# Mutations in an antibody Fv against the BrnT toxin

The target is BrnT, the ribonuclease toxin of a bacterial type II toxin-antitoxin system: MKNPRLSSSINLKSDRLLEIRAKSEGEPRFLLIGMISEKHWSAVVTYREERIRLISVRRSRKKEVDIYES

The starting Fv has this heavy chain (HC) and light chain (LC): VH: EVQLQESGAELVRPGTSVKMSCKAAGYTFTKYWMGWVKQRPGHGLEWIGDIIAGNGYTNYNEKFKGKATLTADTSSSTAYMQLSSLTSEDSALYYCARHAKLLSIALDYWGQGTLVTVSA VL: DIVMTQSPASLSASVGETVTITCRASENVYSMLTWYQQKQGKSPQLLVYNAKRLAEGVPSRFSGSGSGTQFSLKINSLQPEDFGSYYCQHSASLPLTFGTGTKLEIK

Predicted complex (target, then binder):
């Protein structure tokens, strides 16, 4: 879950983010896809009691980039 | 200012199809899912499905598979819903509504509704 | 499908009263619960999301509570503009489903 370019101060209401439902077996999880410094990143989040919790961050997969750029 | 403008009321015969539109303004159309909701007296609100405009990915409520077809046109920022094989059960007010991001998938902006009346 | 049941189905109250509307889910929806207000002749409007967060511009007399399968919407000091219908909706899984609705009438 470590990415120096994704912090708690990220603008999570940006029009440049794409949110899709992620596969999960319990608490719902969501994938936020966005760009930082011309690279696509995907963050897995949950919604808990008034908060958005960041679970992990990784480089976006090809399918995720295709959805984001379409 | 986010705005969703739906097409006008439809009076149609059973067995026909109807296609309604939802023109979006004030936000990046391809970065939000557009949902569709049916409202009838006595049946409350029913989520039909949603679409993400760019690549046309859709999710459908199984109840509406085969009945509703969702499409979108990115060049005009317009979402469409076609209802096929119309019956009296399809007479309803139909809303488009944008799925918010980062708000636990709430529907944050709604169109004014398209009234469909199916009459023999 | 997760069934969302609201109580009461209808409610009459006077301006200045405090009312509580409940929403019960047939399965755990965690905190993925949204409330909408629909005034007569108008589209639904987002009121509360993530069970407890007020949407922008919503007066602080509204509050949401609950998690799991039991949720409530409380309206303190009811105002004339608060009458209409209220719907809960879960987003924990597909399909999204709405509650049965509560009609709030002003005495």
């Amino acid at each position: 879950m470590k990415n120096p370019r994704l912090s708690s101060s990220i603008n999570l209401k940006s029009d440049r983010l794409l949110e899709i439902r992620a596969k999960s077996e319990g608490e719902p999880r969501f994938l936020l896809i966005g760009m930082i410094s011309e690279k696509h990143w995907s963050a897995v989040v949950t919604y808990r009691e008034e908060r958005i919790r960041l679970i992990s961050v990784r480089r976006s997969r090809k399918k995720e980039v295709d959805i984001y750029e379409s | 200012e986010v705005q969703l403008q739906e097409s006008g009321a439809e009076l149609v015969r059973p067995g026909t199809s109807v296609k309604m539109s939802c023109k979006a303004a004030g936000y990046t159309f391809t970065k939000y899912w557009m949902g569709w909701v049916k409202q009838r007296p006595g049946h409350g609100l029913e989520w039909i499905g949603d679409i993400i405009a760019g690549n046309g990915y859709t999710n459908y409520n199984e109840k509406f598979k085969g009945k509703a077809t969702l499409t979108a046109d990115t060049s005009s920022s317009t979402a469409y819903m076609q209802l096929s094989s119309l019956t009296s059960e399809d007479s309803a007010l139909y809303y488009c509504a944008r799925h918010a991001k980062l708000l636990s998938i709430a529907l944050d902006y709604w169109g004014q509704g398209t009234l469909v009346t199916v009459s023999a | 499908d997760i069934v969302m049941t609201q109580s009461p189905a209808s409610l009459s109250a006077s301006v200045g009263e405090t009312v509580t509307i409940t929403c019960r889910a047939s399965e755990n929806v965690y905190s993925m619960l949204t409330w909408y207000q629909q005034k007569q002749g108008k589209s639904p409007q987002l009121l509360v999301y993530n069970a407890k967060r007020l949407a922008e511009g919503v007066p602080s007399r509204f509050s949401g509570s609950g998690s799991g399968t039991q949720f409530s919407l409380k309206i303190n000091s009811l105002q004339p503009e608060d009458f209409g219908s209220y719907y809960c909706q879960h987003s924990a899984s597909l399909p999204l489903t709405f509650g049965t609705g509560t009609k709030l009438e002003i005495k």

The site spans the target's strand residues Leu18 to Arg21, Phe30, Leu32, Tyr47 and Ile52, nearby loops carrying Asp15, Pro28 and Glu50, and helical Tyr68. Binder residues are marked HC or LC and numbered sequentially along each chain; unmarked residues are the target's. Every structure and outcome here is computed, and none is measured. Each mutant is compared with the parent sequence, the best design up to that point.

## HC p.Lys101Arg, HC p.Ser104Arg and LC p.Tyr30Trp

HC Lys101 hydrogen-bonds to the backbone of Ser14, Asp15 and Leu17, HC Ser104 rests on Tyr47, and LC Tyr30 lies along Gly26 to Pro28. Bearing these substitutions, the binder is predicted to bind less strongly. It has no reliable placement, so contacts cannot identify the cause.

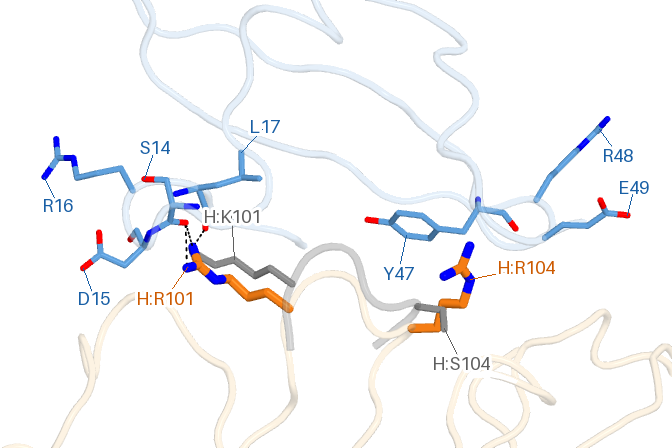
HC p.Lys101Arg and HC p.Ser104Arg with Ser14, Asp15 and Tyr47; old side chains are gray, new ones orange and target residues blue. Dashes in these pictures mark polar contacts in a single prediction; a bond that most other predictions lack is treated as absent in the text.

## HC p.Lys101Arg, LC p.Tyr30Trp and LC p.Met32Ile

Two mutations recur, joined by one at LC Met32, which touches Phe30 and Tyr47. With the parent sequence as the baseline, the set sharply lowers predicted affinity. The binding mode is again uncertain. The shared mutations are suspects, but neither is isolated.

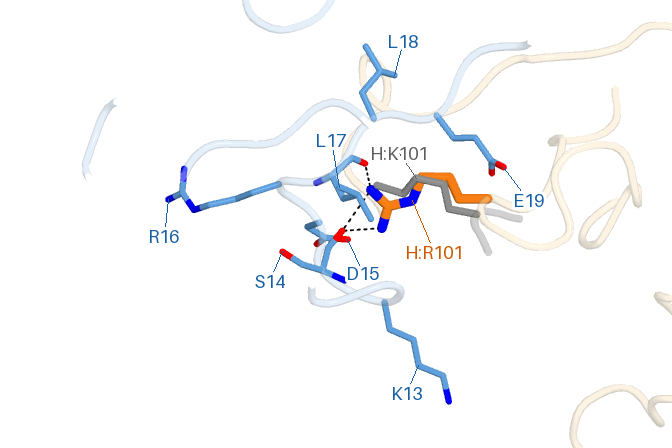
HC p.Lys101Arg with Ser14, Asp15 and Leu17.

## HC p.Leu102Met

HC Leu102 sits against Leu12, Lys13, Leu32 and Ile52. For predicted binding, the mutation is neutral and is not kept. Methionine retains most of this packing, suggesting that the patch accepts either aliphatic side chain.

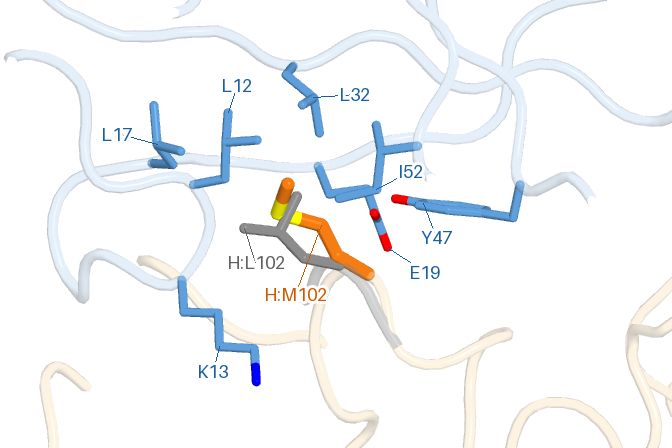
HC p.Leu102Met with Leu12, Leu32 and Ile52.

## HC p.Ile105Asp

HC Ile105 contacts Glu19 and Phe30. Bearing aspartate, the binder is predicted to bind more strongly, and this mutant becomes the parent sequence. The carboxylate forms a salt bridge with Arg21 while Phe30 contact persists, which probably outweighs repulsion from nearby Glu19. LC Lys52 also gains a salt bridge with Glu50.

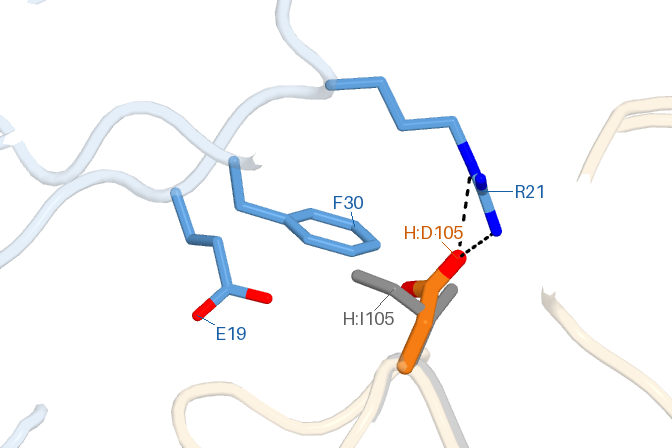
HC p.Ile105Asp with Glu19, Arg21 and Phe30.

## HC p.Trp33Phe, HC p.Asn55Lys and HC p.Ser104Ala

HC Trp33 covers Ile20 and hydrogen-bonds to the Glu19 backbone, HC Asn55 hydrogen-bonds to Ser70, and HC Ser104 meets Tyr47. Against the parent sequence, the trio raises predicted affinity and is carried forward. HC Phe33 and HC Ala104 keep their packing, while HC Lys55 only grazes Asp66 and Ser70. With those hydrogen bonds gone, the contacts do not explain the gain, and no single mutation can be credited.

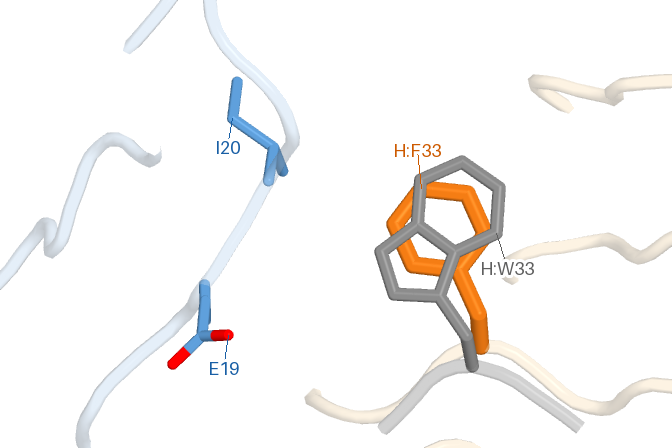
HC p.Trp33Phe with Glu19 and Ile20.

## LC p.Leu94Gly

LC Leu94 leans on Arg21. For predicted binding, the mutation is highly detrimental. Glycine makes no lasting contact, probably leaving Arg21 less supported and the binder's loop more flexible.

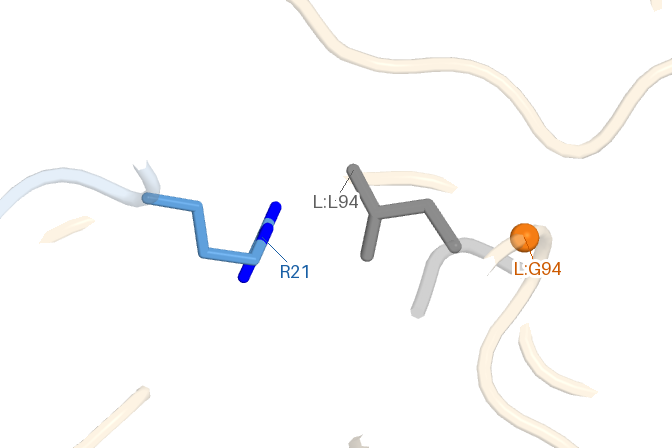
LC p.Leu94Gly with Arg21.

## HC p.Ile52Val

HC Ile52 only brushes Leu18. Bearing valine, the binder has about the same predicted strength, and the parent sequence stands. Valine skims Leu18 and Ile67, so the missing methyl group probably contributes little.

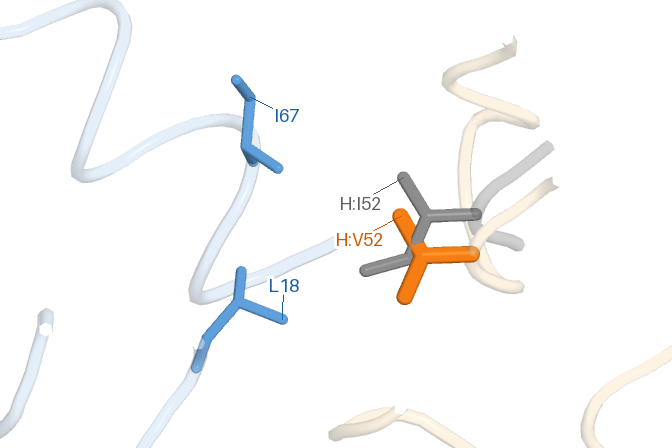
HC p.Ile52Val with Leu18 and Ile67.

## HC p.Asp105Pro

HC Asp105 pairs with Arg21 and touches Phe30. Relative to the parent sequence, proline lowers predicted affinity. It contacts Phe30 and Tyr47, but this apparently cannot repay the lost salt bridge, and its ring may constrain the loop.

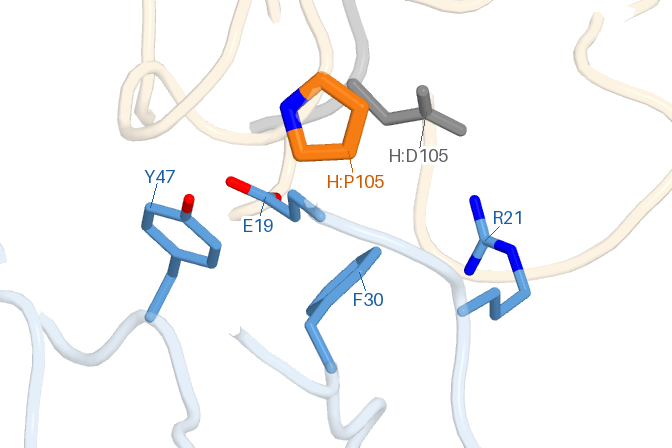
HC p.Asp105Pro with Arg21, Phe30 and Tyr47.

## LC p.Lys52Arg

LC Lys52 forms a salt bridge with Glu50. For predicted binding, the mutation is neutral and is set aside. Arginine still touches Glu50 without the bridge, suggesting that this ion pair adds little.

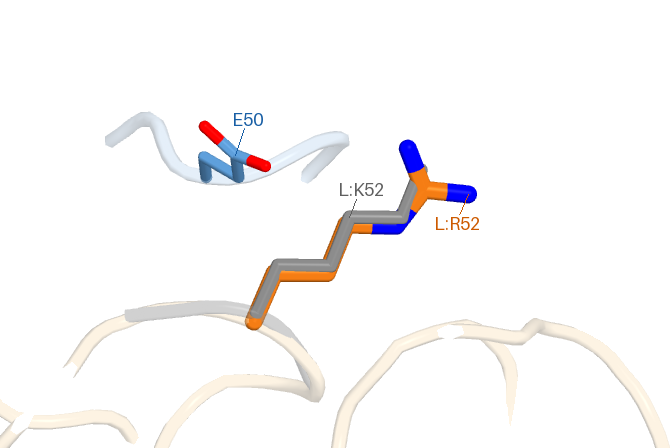
LC p.Lys52Arg with Glu50.

## LC p.Ser91Tyr

LC Ser91 hydrogen-bonds to Arg21 through its own backbone. Bearing tyrosine, the binder is predicted to bind far less strongly. No dependable arrangement emerges; the ring may be too large for a position so close to Arg21.

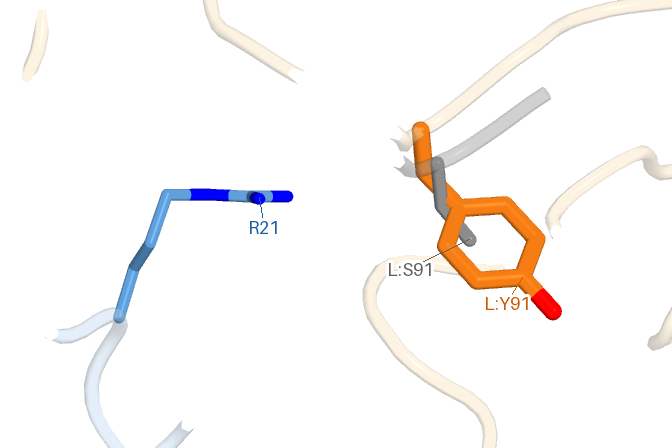
LC p.Ser91Tyr with Arg21.

## HC p.Ala100Leu, LC p.Asn50Pro and LC p.Leu96Ile

LC Asn50 lies against Tyr47 and Glu50, while HC Ala100 and LC Leu96 lightly touch Glu19 and Arg21, respectively. With the parent sequence as the baseline, the set greatly lowers predicted affinity. The complex is too uncertain to interpret, though added bulk or a proline-distorted loop could be responsible.

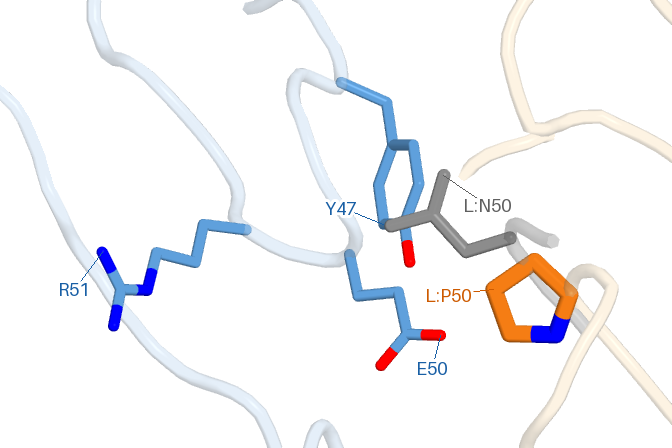
LC p.Asn50Pro with Tyr47, Glu50 and Arg51.

## HC p.Lys101Ser

HC Lys101 runs along Leu17, Leu18 and Glu19 and hydrogen-bonds to the backbone of Ser14 and Leu17. For predicted binding, the mutation is severely detrimental. Serine makes only glancing contacts and seems too short to reach the backbone carbonyls. Since both arginine mutants also fare worse, lysine's shape may matter along with its charge, although those carry other mutations.

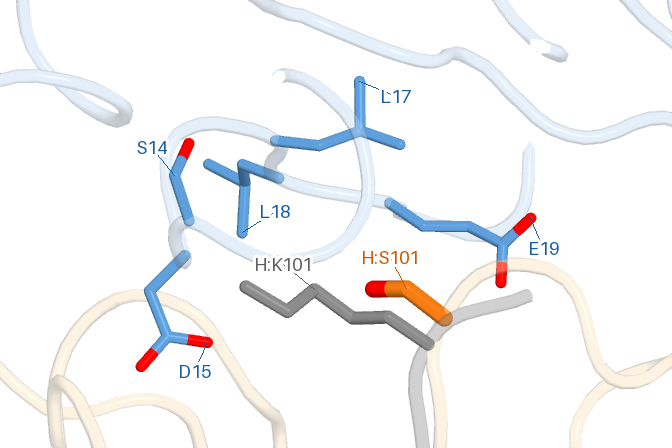
HC p.Lys101Ser with Ser14, Leu17 and Glu19.

## HC p.Ala104Arg, HC p.Asp105Ser and LC p.Met32Ile

HC Ala104 touches Tyr47, HC Asp105 engages Arg21 and Phe30, and LC Met32 spans Pro28, Phe30 and Tyr47. Bearing these substitutions, the binder is predicted to bind much less strongly. HC Arg104 stays on Tyr47, HC Ser105 offers Arg21 only a hydrogen bond, and LC Ile32 keeps just Pro28. Losing both the salt bridge and the Phe30 packing is a plausible joint cause.

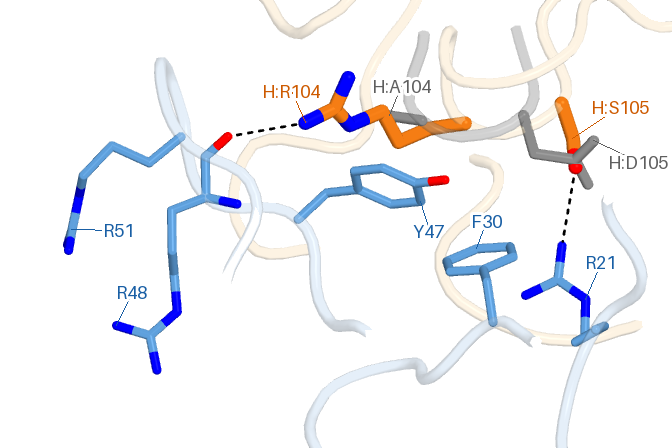
HC p.Ala104Arg and HC p.Asp105Ser with Arg21, Phe30 and Tyr47.

## LC p.Met32Leu

LC Met32 contacts Pro28, Phe30 and Tyr47. Against the parent sequence, leucine keeps predicted affinity near baseline and is not adopted. It preserves these contacts, suggesting that it reaches the aromatic rings better than β-branched isoleucine does.

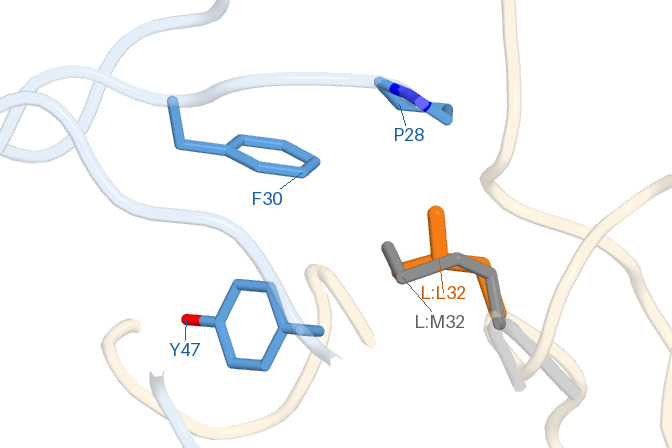
LC p.Met32Leu with Pro28, Phe30 and Tyr47.

## HC p.Asp105Trp

HC Asp105 bridges to Arg21 beside Phe30. For predicted binding, the mutation is neutral, so aspartate stays. Tryptophan gives up the salt bridge but spreads over Glu19, Ile20 and Phe30. Broad packing apparently compensates in a way that the smaller isoleucine and proline cannot.

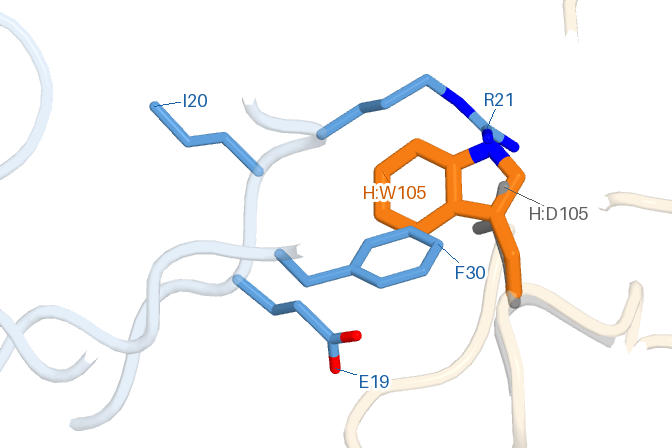
HC p.Asp105Trp with Glu19, Ile20, Arg21 and Phe30.

## HC p.Ala104Pro, LC p.Ser31Asp and LC p.Arg53Lys

HC Ala104 rests on Tyr47, LC Ser31 grazes Tyr47, Glu49 and Glu50, and LC Arg53 hydrogen-bonds to the Glu50 backbone. Bearing these substitutions, the binder is predicted to bind far less strongly. LC Asp31 bonds to the Glu49 backbone, LC Lys53 merely touches Glu50, and HC Pro104 meets Phe30 and Tyr47, while neighboring binder residues lose contacts with those rings. Disturbed packing or added negative charge beside the glutamates may be responsible.

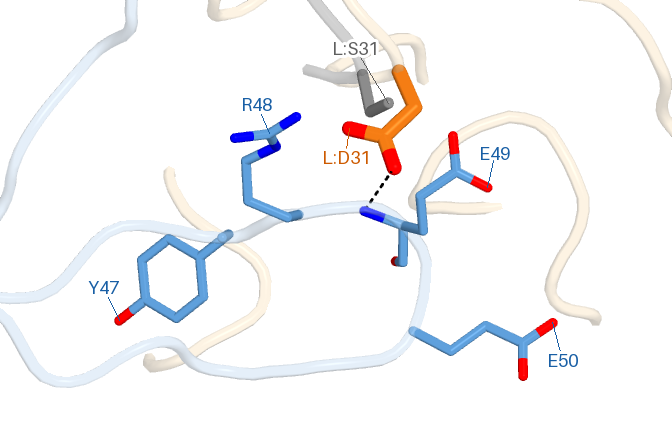
LC p.Ser31Asp with Tyr47, Glu49 and Glu50.

## HC p.Lys31Trp, HC p.Leu102Tyr and LC p.Ala92Ile

HC Lys31 contacts Tyr68 and bonds to its backbone, HC Leu102 nestles against Leu32 and Ile52, and LC Ala92 skims Arg21 and Pro28. With the parent sequence as the baseline, the set markedly lowers predicted affinity. No trustworthy placement results. Each side chain grows, so crowding is possible but cannot be localized.

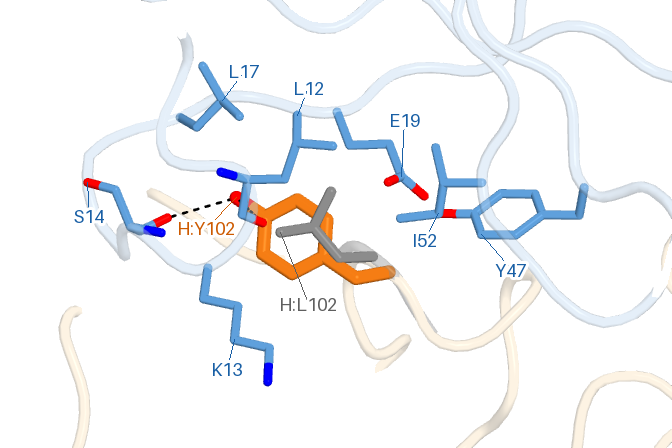
HC p.Leu102Tyr with Leu12, Tyr47 and Ile52.

## The best design and what BrnT favors

The best design carries HC p.Trp33Phe, HC p.Asn55Lys, HC p.Ser104Ala and HC p.Ile105Asp, with the LC unchanged: VH: EVQLQESGAELVRPGTSVKMSCKAAGYTFTKYFMGWVKQRPGHGLEWIGDIIAGKGYTNYNEKFKGKATLTADTSSSTAYMQLSSLTSEDSALYYCARHAKLLADALDYWGQGTLVTVSA VL: DIVMTQSPASLSASVGETVTITCRASENVYSMLTWYQQKQGKSPQLLVYNAKRLAEGVPSRFSGSGSGTQFSLKINSLQPEDFGSYYCQHSASLPLTFGTGTKLEIK

Its predicted binding is far better than that of the starting Fv, and its modelled interface is moderately confident.

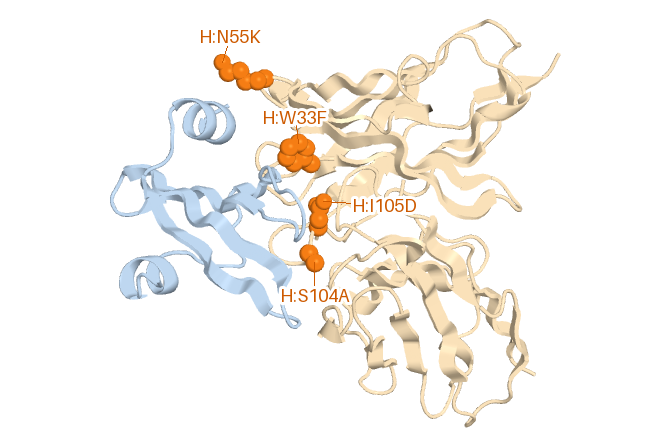
The whole final complex, with the target pale blue, the binder pale orange and side chains that differ from the start as orange spheres.

The predictions favor lysine at HC 101 to reach the backbone of Ser14 and Leu17. Around Arg21, they favor leucine at LC 94, a small serine at LC 91 and aspartate at HC 105, where tryptophan does about as well through packing. Leucine or methionine suits both HC 102, against Leu32 and Ile52, and LC 32, against Pro28, Phe30 and Tyr47. HC Phe33 on Ile20, HC Ala104 on Tyr47 and HC Lys55 are supported only as a group, while conservative swaps at HC 52 and LC 52 change little.

The predictions most clearly disfavor serine at HC 101, glycine at LC 94 and tyrosine at LC 91, and more moderately proline at HC 105. Arginine at HC 101 or HC 104, tryptophan at LC 30 and isoleucine at LC 32 warrant caution, although each appears only alongside other mutations.